Side-chain replacements in an antibody Fv against a DUF2442 protein

The target is a bacterial DUF2442 domain-containing protein: MSSLRAKINNVVVGRDTLNVELADGRVITAPLTWYPTLLQATAKQLRRWKPCGAGTGIHWPDLDYHLSVEGLLRGSPEAEGVTRRLLVDL

The starting Fv, numbered sequentially along each chain, is: VH: EVQLVESGGGLVQPDGSLRLSCAVSGYSVSSVFRWNWIRQTPGKGLEWVASVITADVTNYNPSVKGRITISRDGSKNTFYLQMNSLRAEDTAVYYCAKDRSSARDESFDVWGQGTLVTVSS VL: DIQLTQSPSSLSASVGDRVTITCRASKSLSDDGVNYLNWYQQKPGRAPKLLIYAASKLQSGVPSRFSGSGSGTHFTLTISSLQPEDFATYYCQQYEIRPLTFGQGTKVEIK

The two are predicted to dock like this:
């Protein structure tokens, strides 16, 4: 449970990946295909993120979009259901 | 080395439909690039029409939303523009284009040669 | 939508001249030191070719006589020594917000 609540040091949205650096030294890399809201966003919108949830979440205000460290570690895509199961199974 | 080639243009009657194709070579259309259609007329100049990216995430110019659909087919290494309910103002040269590879910039670094769509009265 | 207005609409210049083209945006294209503005060259009968991205960064394979500058709502493209092959129409394009929009173009003719 404590590893699921590690604080975020940095977020980089690359061409095909979301990269989240945690304060405990881990780096989470997830495919951007899991997050259609981030895929469709402009470069400006993606650069304008901030920590939320006492540093355990990411907020993109221009997108009104949030992700959590817990969700990233669990591999929870933006869209639940069939898409989530397929991405997790990969 | 990446090349884009448009096809499917031609003369079409008002309220008709047309599907444009952009064949991609030297790179996979399934890559995490934005694949785009831009059109050009003497009156309006260059106008961004639509974009598609992986997971079939799409963006449309509001001016064409509801009448135009962008899609891609990885098995044919091709992406498409389906145009319905065509009007005279849709007459243009249609270019397909790719975003730059190094960042999520909407900077179009590779273009096709264009295909002319004419909507007759 | 962000409207881009280029000036002049056309110009005539001689080989070797310095040419400056202006693009003005209806809203700022700058955020946190980043400028969301591209420049393209289009020769008759051909597709546009990317010259400059992020207002000032030269695209690979583009001659160094092309340069871009500016911020906020005011941007320029400069050709330091005009060559015969630079006879073309030039467009600015913004990507600060969708829909993506282009300037109306500046036609450069050689005297």
């Amino acid at each position: 449970m404590s590893s699921l609540r590690a604080k975020i040091n940095n977020v980089v949205v690359g061409r095909d990946t979301l990269n989240v650096e945690l304060a405990d030294g881990r780096v989470i890399t997830a495919p951007l295909t899991w997050y259609p809201t981030l895929l469709q966003a402009t470069a400006k919108q993606l650069r304008r993120w901030k920590p939320c949830g006492a540093g355990t979440g990411i907020h993109w205000p221009d997108l009104d979009y949030h992700l959590s460290v817990e969700g990233l570690l669990r591999g929870s895509p933006e869209a639940e259901g069939v898409t989530r199961r397929l991405l997790v199974d990969l | 080395e990446v090349q884009l080639v448009e096809s499917g243009g031609g003369l079409v009657q008002p309220d008709g439909s047309l599907r444009l194709s952009c064949a991609v070579s030297g790179y996979s259309v399934s890559s995490v690039f934005r694949w785009n259609w831009i059109r050009q007329t003497p009156g309006k100049g260059l106008e961004w029409v639509a974009s598609v990216i992986t997971a079939d995430v799409t963006n449309y110019n509001p001016s064409v939303k509801g009448r135009i659909t962008i899609s891609r087919d990885g098995s044919k290494n091709t992406f498409y523009l389906q145009m319905n309910s065509l009007r005279a103002e849709d007459t243009a040269v249609y270019y397909c284009a790719k975003d730059r590879s190094s960042a999520r910039d909407e900077s179009f670094d590779v273009w096709g040669q264009g295909t002319l769509v004419t909507v007759s009265s | 939508d962000i409207q881009l207005t280029q000036s002049p609409s056309s110009l005539s210049a001689s080989v070797g001249d310095r040419v400056t083209i202006t693009c003005r945006a209806s809203k700022s294209l700058s955020d946190d030191g980043v400028n969301y503005l591209n420049w393209y060259q289009q020769k008759p009968g051909r597709a546009p070719k990317l010259l400059i991205y992020a207002a000032s960064k030269l695209q690979s394979g583009v001659p160094s006589r092309f340069s871009g500058s500016g911020s906020g709502t005011h941007f320029t493209l400069t050709i330091s020594s005009l060559q015969p092959e630079d006879f073309a129409t030039y467009y600015c394009q913004q990507y600060e917000i969708r829909p993506l929009t282009f300037g109306q173009g500046t036609k450069v003719e050689i005297k």

All structures and binding effects described here are computed, and none has been measured.

The first design, heavy S31P, is predicted to be damaging. This CDR-H1 serine has no consistent contact with the target, yet with proline the Fv cannot be placed reliably. Contacts do not explain this, although proline may restrict the loop's backbone. The starting Fv remains the running best.

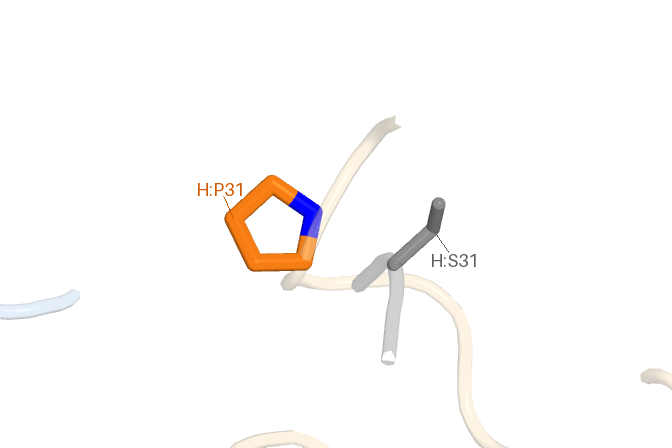
Heavy S31P, with the old side chain gray and the new one orange; target residues, blue in other close-ups, are too distant to appear. Each close-up shows one of several predicted models, with close polar atoms joined by dashes; the text goes by what most predictions agree on, which may be fewer bonds.

Heavy I53F also comes out behind in the prediction. The CDR-H2 isoleucine rests against target L39, whereas the phenylalanine design has no dependable binding geometry. Both residues are hydrophobic, which suggests that the ring's size or shape is the difficulty.

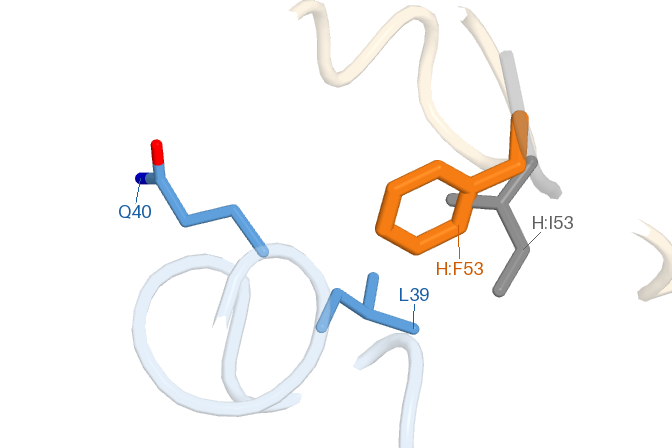
Heavy I53F beside target L39 and Q40.

With heavy N59D + light Y36F, the modelled interface deteriorates. Heavy N59 only grazes target Q40, while light Y36 in CDR-L1 lies against target A43 and K44 and hydrogen-bonds to R47. Phenylalanine lacks the tyrosine hydroxyl, but the new complex is uncertain and neither replacement can be blamed alone.

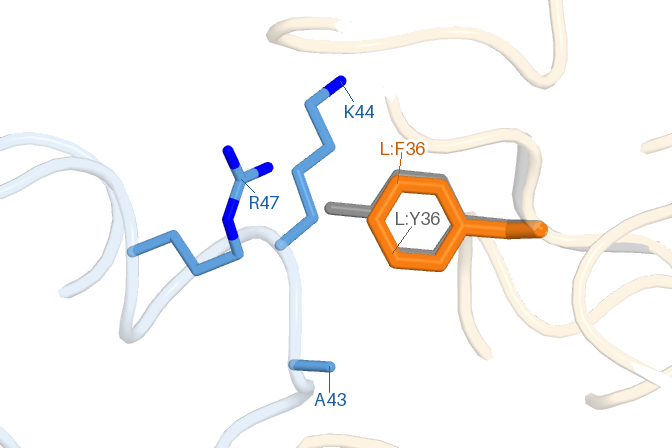
Light Y36F, overlaid on the earlier design's pose, with target A43, K44 and R47.

Light Y36K + light E96L is predicted to be damaging. It removes the tyrosine and the acid in CDR-L3 that forms a salt bridge with target K44, and no reliable arrangement emerges. Together the replacements make the surface facing target K44 and R47 more positive, a plausible source of repulsion.

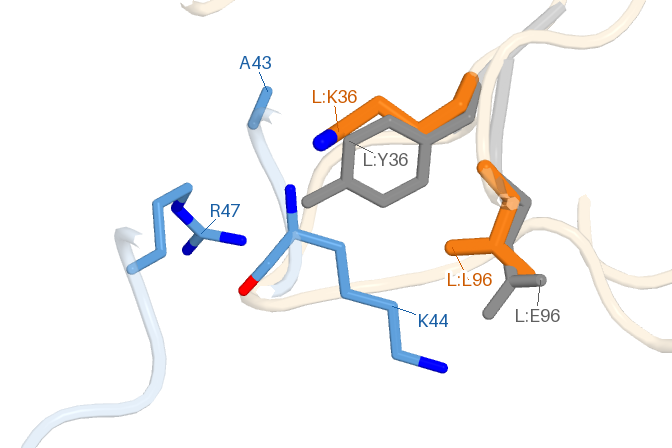
Light Y36K + light E96L, overlaid on the earlier design's pose, with target A43, K44 and R47.

Heavy V57W + heavy N59I falls behind the running best in the prediction. Heavy V57 in CDR-H2 fits against target P36, L39 and Q40, and heavy N59 lies at the edge of that glutamine. The new contacts cannot be assigned with confidence. Tryptophan may be too bulky here, though its effect is not separated from that of isoleucine.

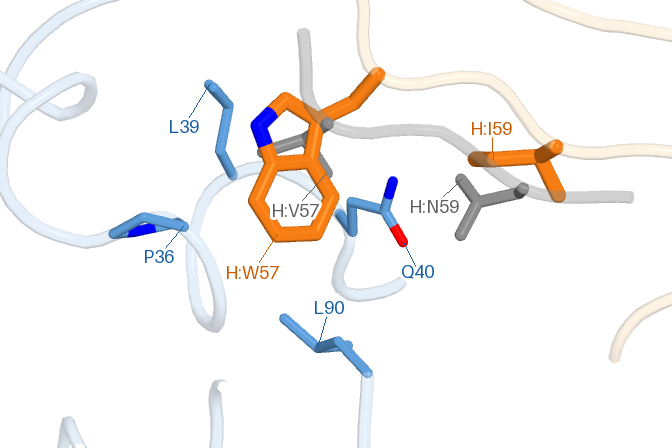
Heavy V57W + heavy N59I with target P36, L39, Q40 and L90.

Light E96D is predicted to be advantageous and becomes the running best. Aspartate keeps both the packing and the salt bridge that glutamate makes with target K44. The unchanged contacts do not explain the gain, but a side chain one methylene shorter may hold the same charge pair with less loss of flexibility.

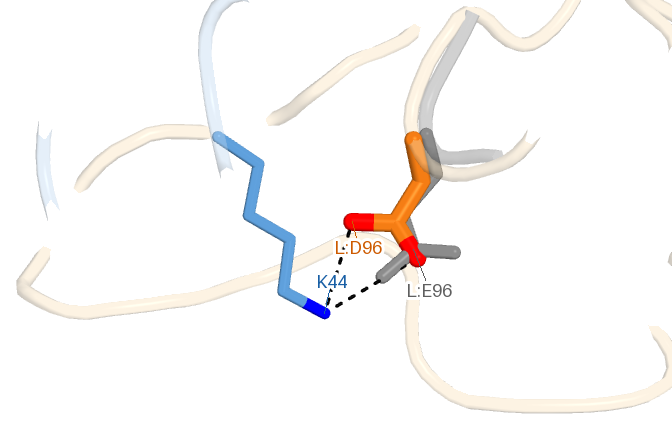
Light E96D beside target K44.

Heavy S101Y is predicted to be tolerated, with no clear change. The CDR-H3 serine scarcely reaches target R15, whereas tyrosine lies against it and hydrogen-bonds to it through the binder backbone. Heavy R34 and N59 also gain hydrogen bonds to target Q40, and heavy R104 meets target T42. These added contacts bring no evident computed benefit, and serine stays.

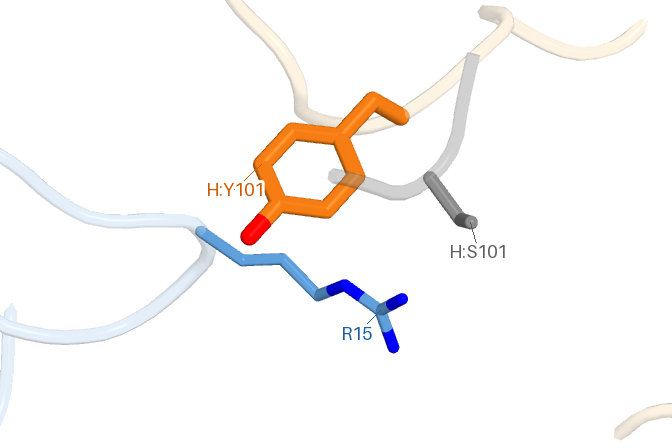
Heavy S101Y beside target R15.

Heavy R104E comes out ahead in the prediction. In the running best, this CDR-H3 arginine contacts target G14, L32 and L46, while glutamate merely brushes target A43. Elsewhere, the heavy T58 backbone gains a hydrogen bond to target Q40, and heavy E106 meets target T42 and bonds to the A43 backbone. Packing is lost between heavy V32 and target R15, and between light Y36 and target A43. An acid may better suit a target surface bearing R15, K44, R47 and R48, or may let neighboring residues settle differently. The replacement is carried forward with light E96D.

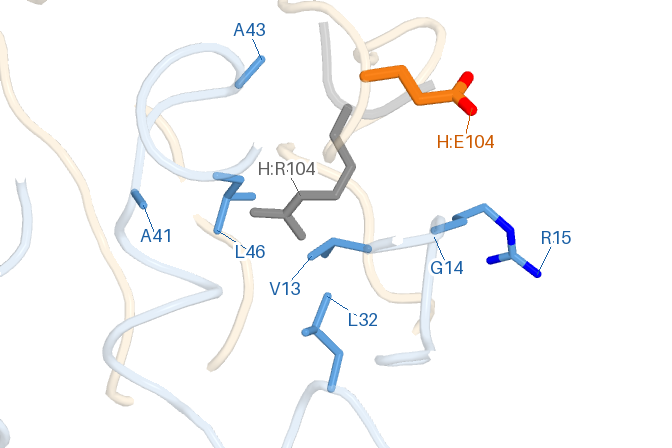
Heavy R104E with nearby target residues, including G14, L32, A43 and L46.

The modelled interface deteriorates sharply with heavy A103D. Alanine touches target V13, and aspartate touches both V13 and G14. Neither offers a compensating charge, so the likely cost is stripping water from a carboxylate at a nonpolar spot, perhaps compounded by repulsion from heavy E104.

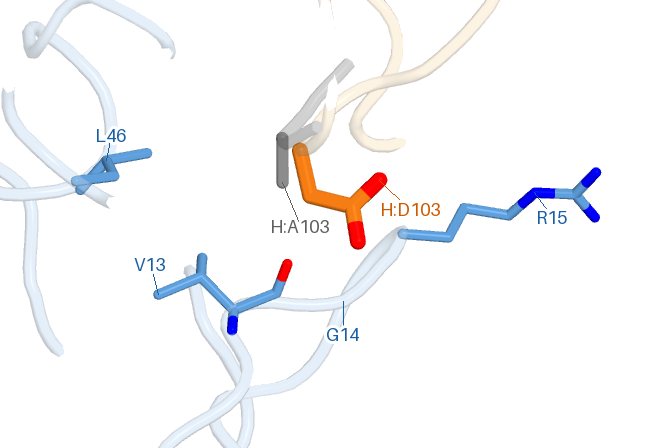
Heavy A103D with target V13, G14, R15 and L46.

Heavy D56S comes out about level in the prediction. Neither side chain makes a lasting target contact from this CDR-H2 position, which is consistent with the lack of effect. The running best keeps aspartate.

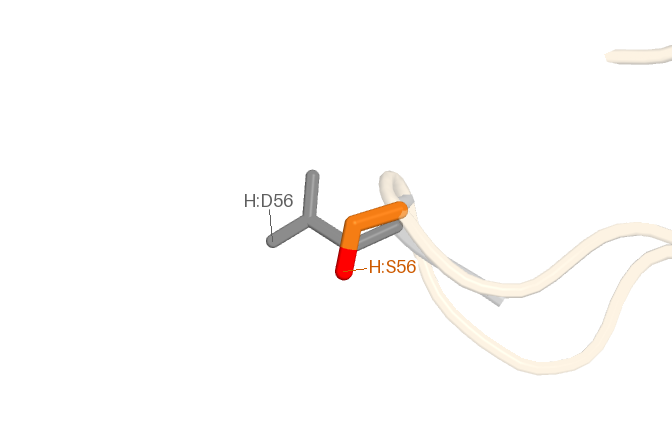
Heavy D56S, with no target residue near enough to be drawn.

With heavy A103L + light V34K, the modelled interface improves. Leucine exchanges alanine's contact with target V13 for packing against L39 and L46. The light-chain lysine lies against target R47, as valine does, but brings like charges together. Heavy V32 now reaches target L32, and light D31 packs against target R48 and bonds through its backbone to R47, while heavy E106 loses its contact with target T42. Better hydrophobic packing is a plausible cause, although neither replacement is tested alone. Both enter the running best.

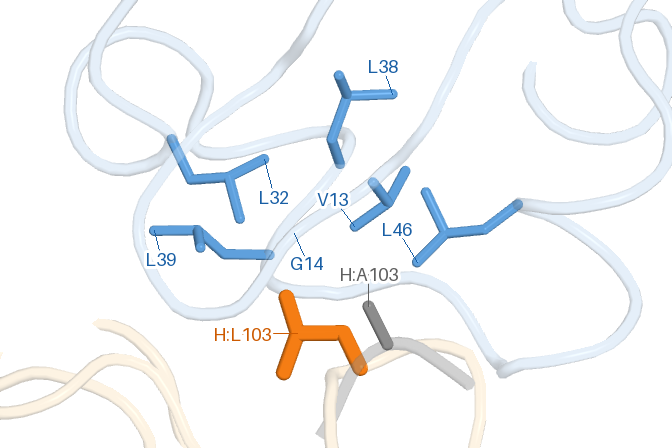
Heavy A103L with nearby target residues, including V13, L32, L39 and L46.

Heavy S102L + heavy L103I comes out behind in the prediction. Heavy position 102 stays peripheral, trading glancing contacts with target V13 and G14 for equally faint ones with R15, L32 and L39. Isoleucine keeps target L46 but meets V13 in place of L39. Heavy V32 and light Y95 lose their packing on target L32 and A43, respectively, and heavy R34 loses a hydrogen bond to the target A41 backbone. Shape may therefore matter as well as hydrophobicity, though either replacement could be responsible.

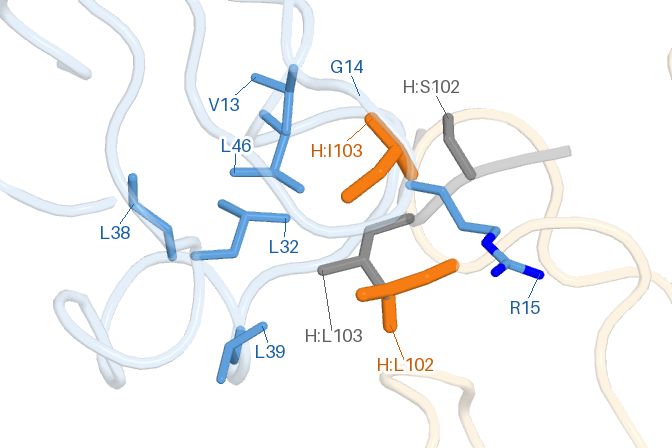
Heavy S102L + heavy L103I with nearby target residues, including V13, R15, L32, L39 and L46.

Light R98G is predicted to be severely damaging. The CDR-L3 arginine hydrogen-bonds to the backbone of target Q40 and A41 and rests on T42. With glycine, the Fv has no trustworthy placement. The replacement probably removes an anchor and may also loosen the loop.

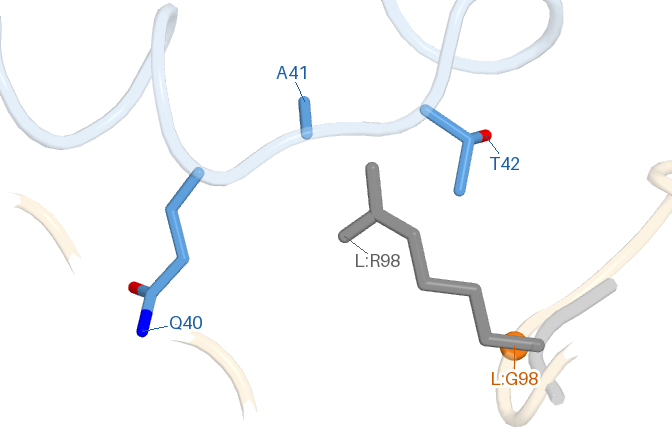
Light R98G with target Q40, A41 and T42.

Heavy N59F + heavy E104F comes out far behind in the prediction. Heavy F59 packs against target Q40, which asparagine only skims. Heavy E104 by now contacts target V13 and L46, and phenylalanine adds V12 and R47, with a backbone hydrogen bond to the latter. Light Y36 also gains packing on target R47. However, backbone hydrogen bonds disappear from heavy T58 to target Q40, and from light D31 and D32 to target R47. Losing these bonds and a negative charge may outweigh the extra packing, but the two replacements' effects cannot be separated.

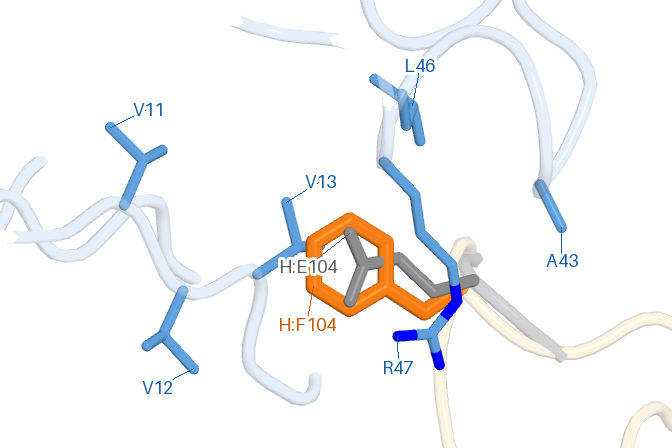
Heavy E104F with nearby target residues, including V12, V13, L46 and R47.

With light Y36H, the modelled interface deteriorates. In the running best, tyrosine contacts only target K44. Histidine keeps this contact and adds a hydrogen bond to target R47, but light D31 and D32 lose their backbone bonds to that arginine, and light D31 no longer packs against target R48. The new bond may come at the expense of the wider CDR-L1 fit, and tyrosine stays.

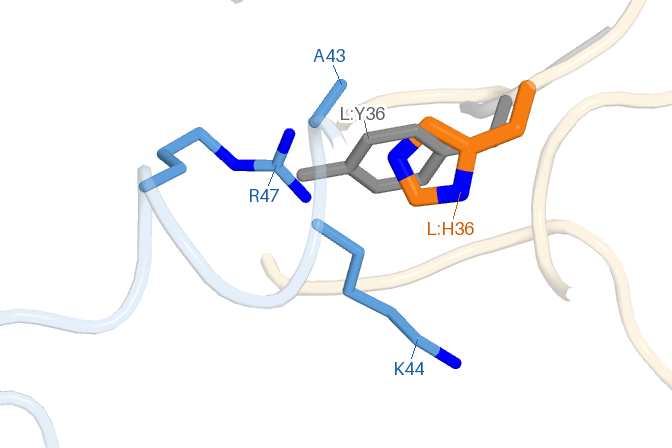
Light Y36H with target A43, K44 and R47.

The best design overall carries heavy A103L + heavy R104E + light V34K + light E96D: VH: EVQLVESGGGLVQPDGSLRLSCAVSGYSVSSVFRWNWIRQTPGKGLEWVASVITADVTNYNPSVKGRITISRDGSKNTFYLQMNSLRAEDTAVYYCAKDRSSLEDESFDVWGQGTLVTVSS VL: DIQLTQSPSSLSASVGDRVTITCRASKSLSDDGKNYLNWYQQKPGRAPKLLIYAASKLQSGVPSRFSGSGSGTHFTLTISSLQPEDFATYYCQQYDIRPLTFGQGTKVEIK

It comes out far ahead of the starting Fv in the prediction, and its interface is modelled with moderate confidence.

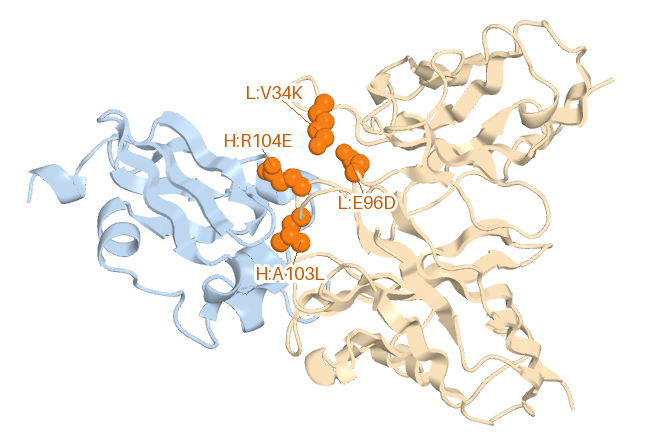
The final complex, with the target pale blue, the binder pale orange and the side chains that differ from the start as orange spheres.

The predictions favor a binder that combines aliphatic packing, acidic partners and backbone hydrogen bonds. Target L39 is covered by heavy I53, V57 and L103, and the last also reaches target L46, suggesting a preference for moderately sized nonpolar side chains. The basic target residues K44 and R48 pair with aspartates at light 96 and 31, and glutamate is preferred to arginine at heavy 104. Light 98 favors an arginine that bonds to the target Q40 and A41 backbone, and light 36 a tyrosine against target K44. The best model also keeps backbone bonds from heavy T58 to target Q40 and from light D31 and D32 to target R47. Light K34 is accommodated, but its own value is unknown.

The predictions argue most strongly against aspartate at heavy 103, glycine at light 98 and paired phenylalanines at heavy 59 and 104. They also disfavor proline at heavy 31, phenylalanine at heavy 53 and every tested design that replaces light Y36. Extra contacts alone do not ensure better predicted binding, particularly when existing hydrogen bonds are lost in exchange.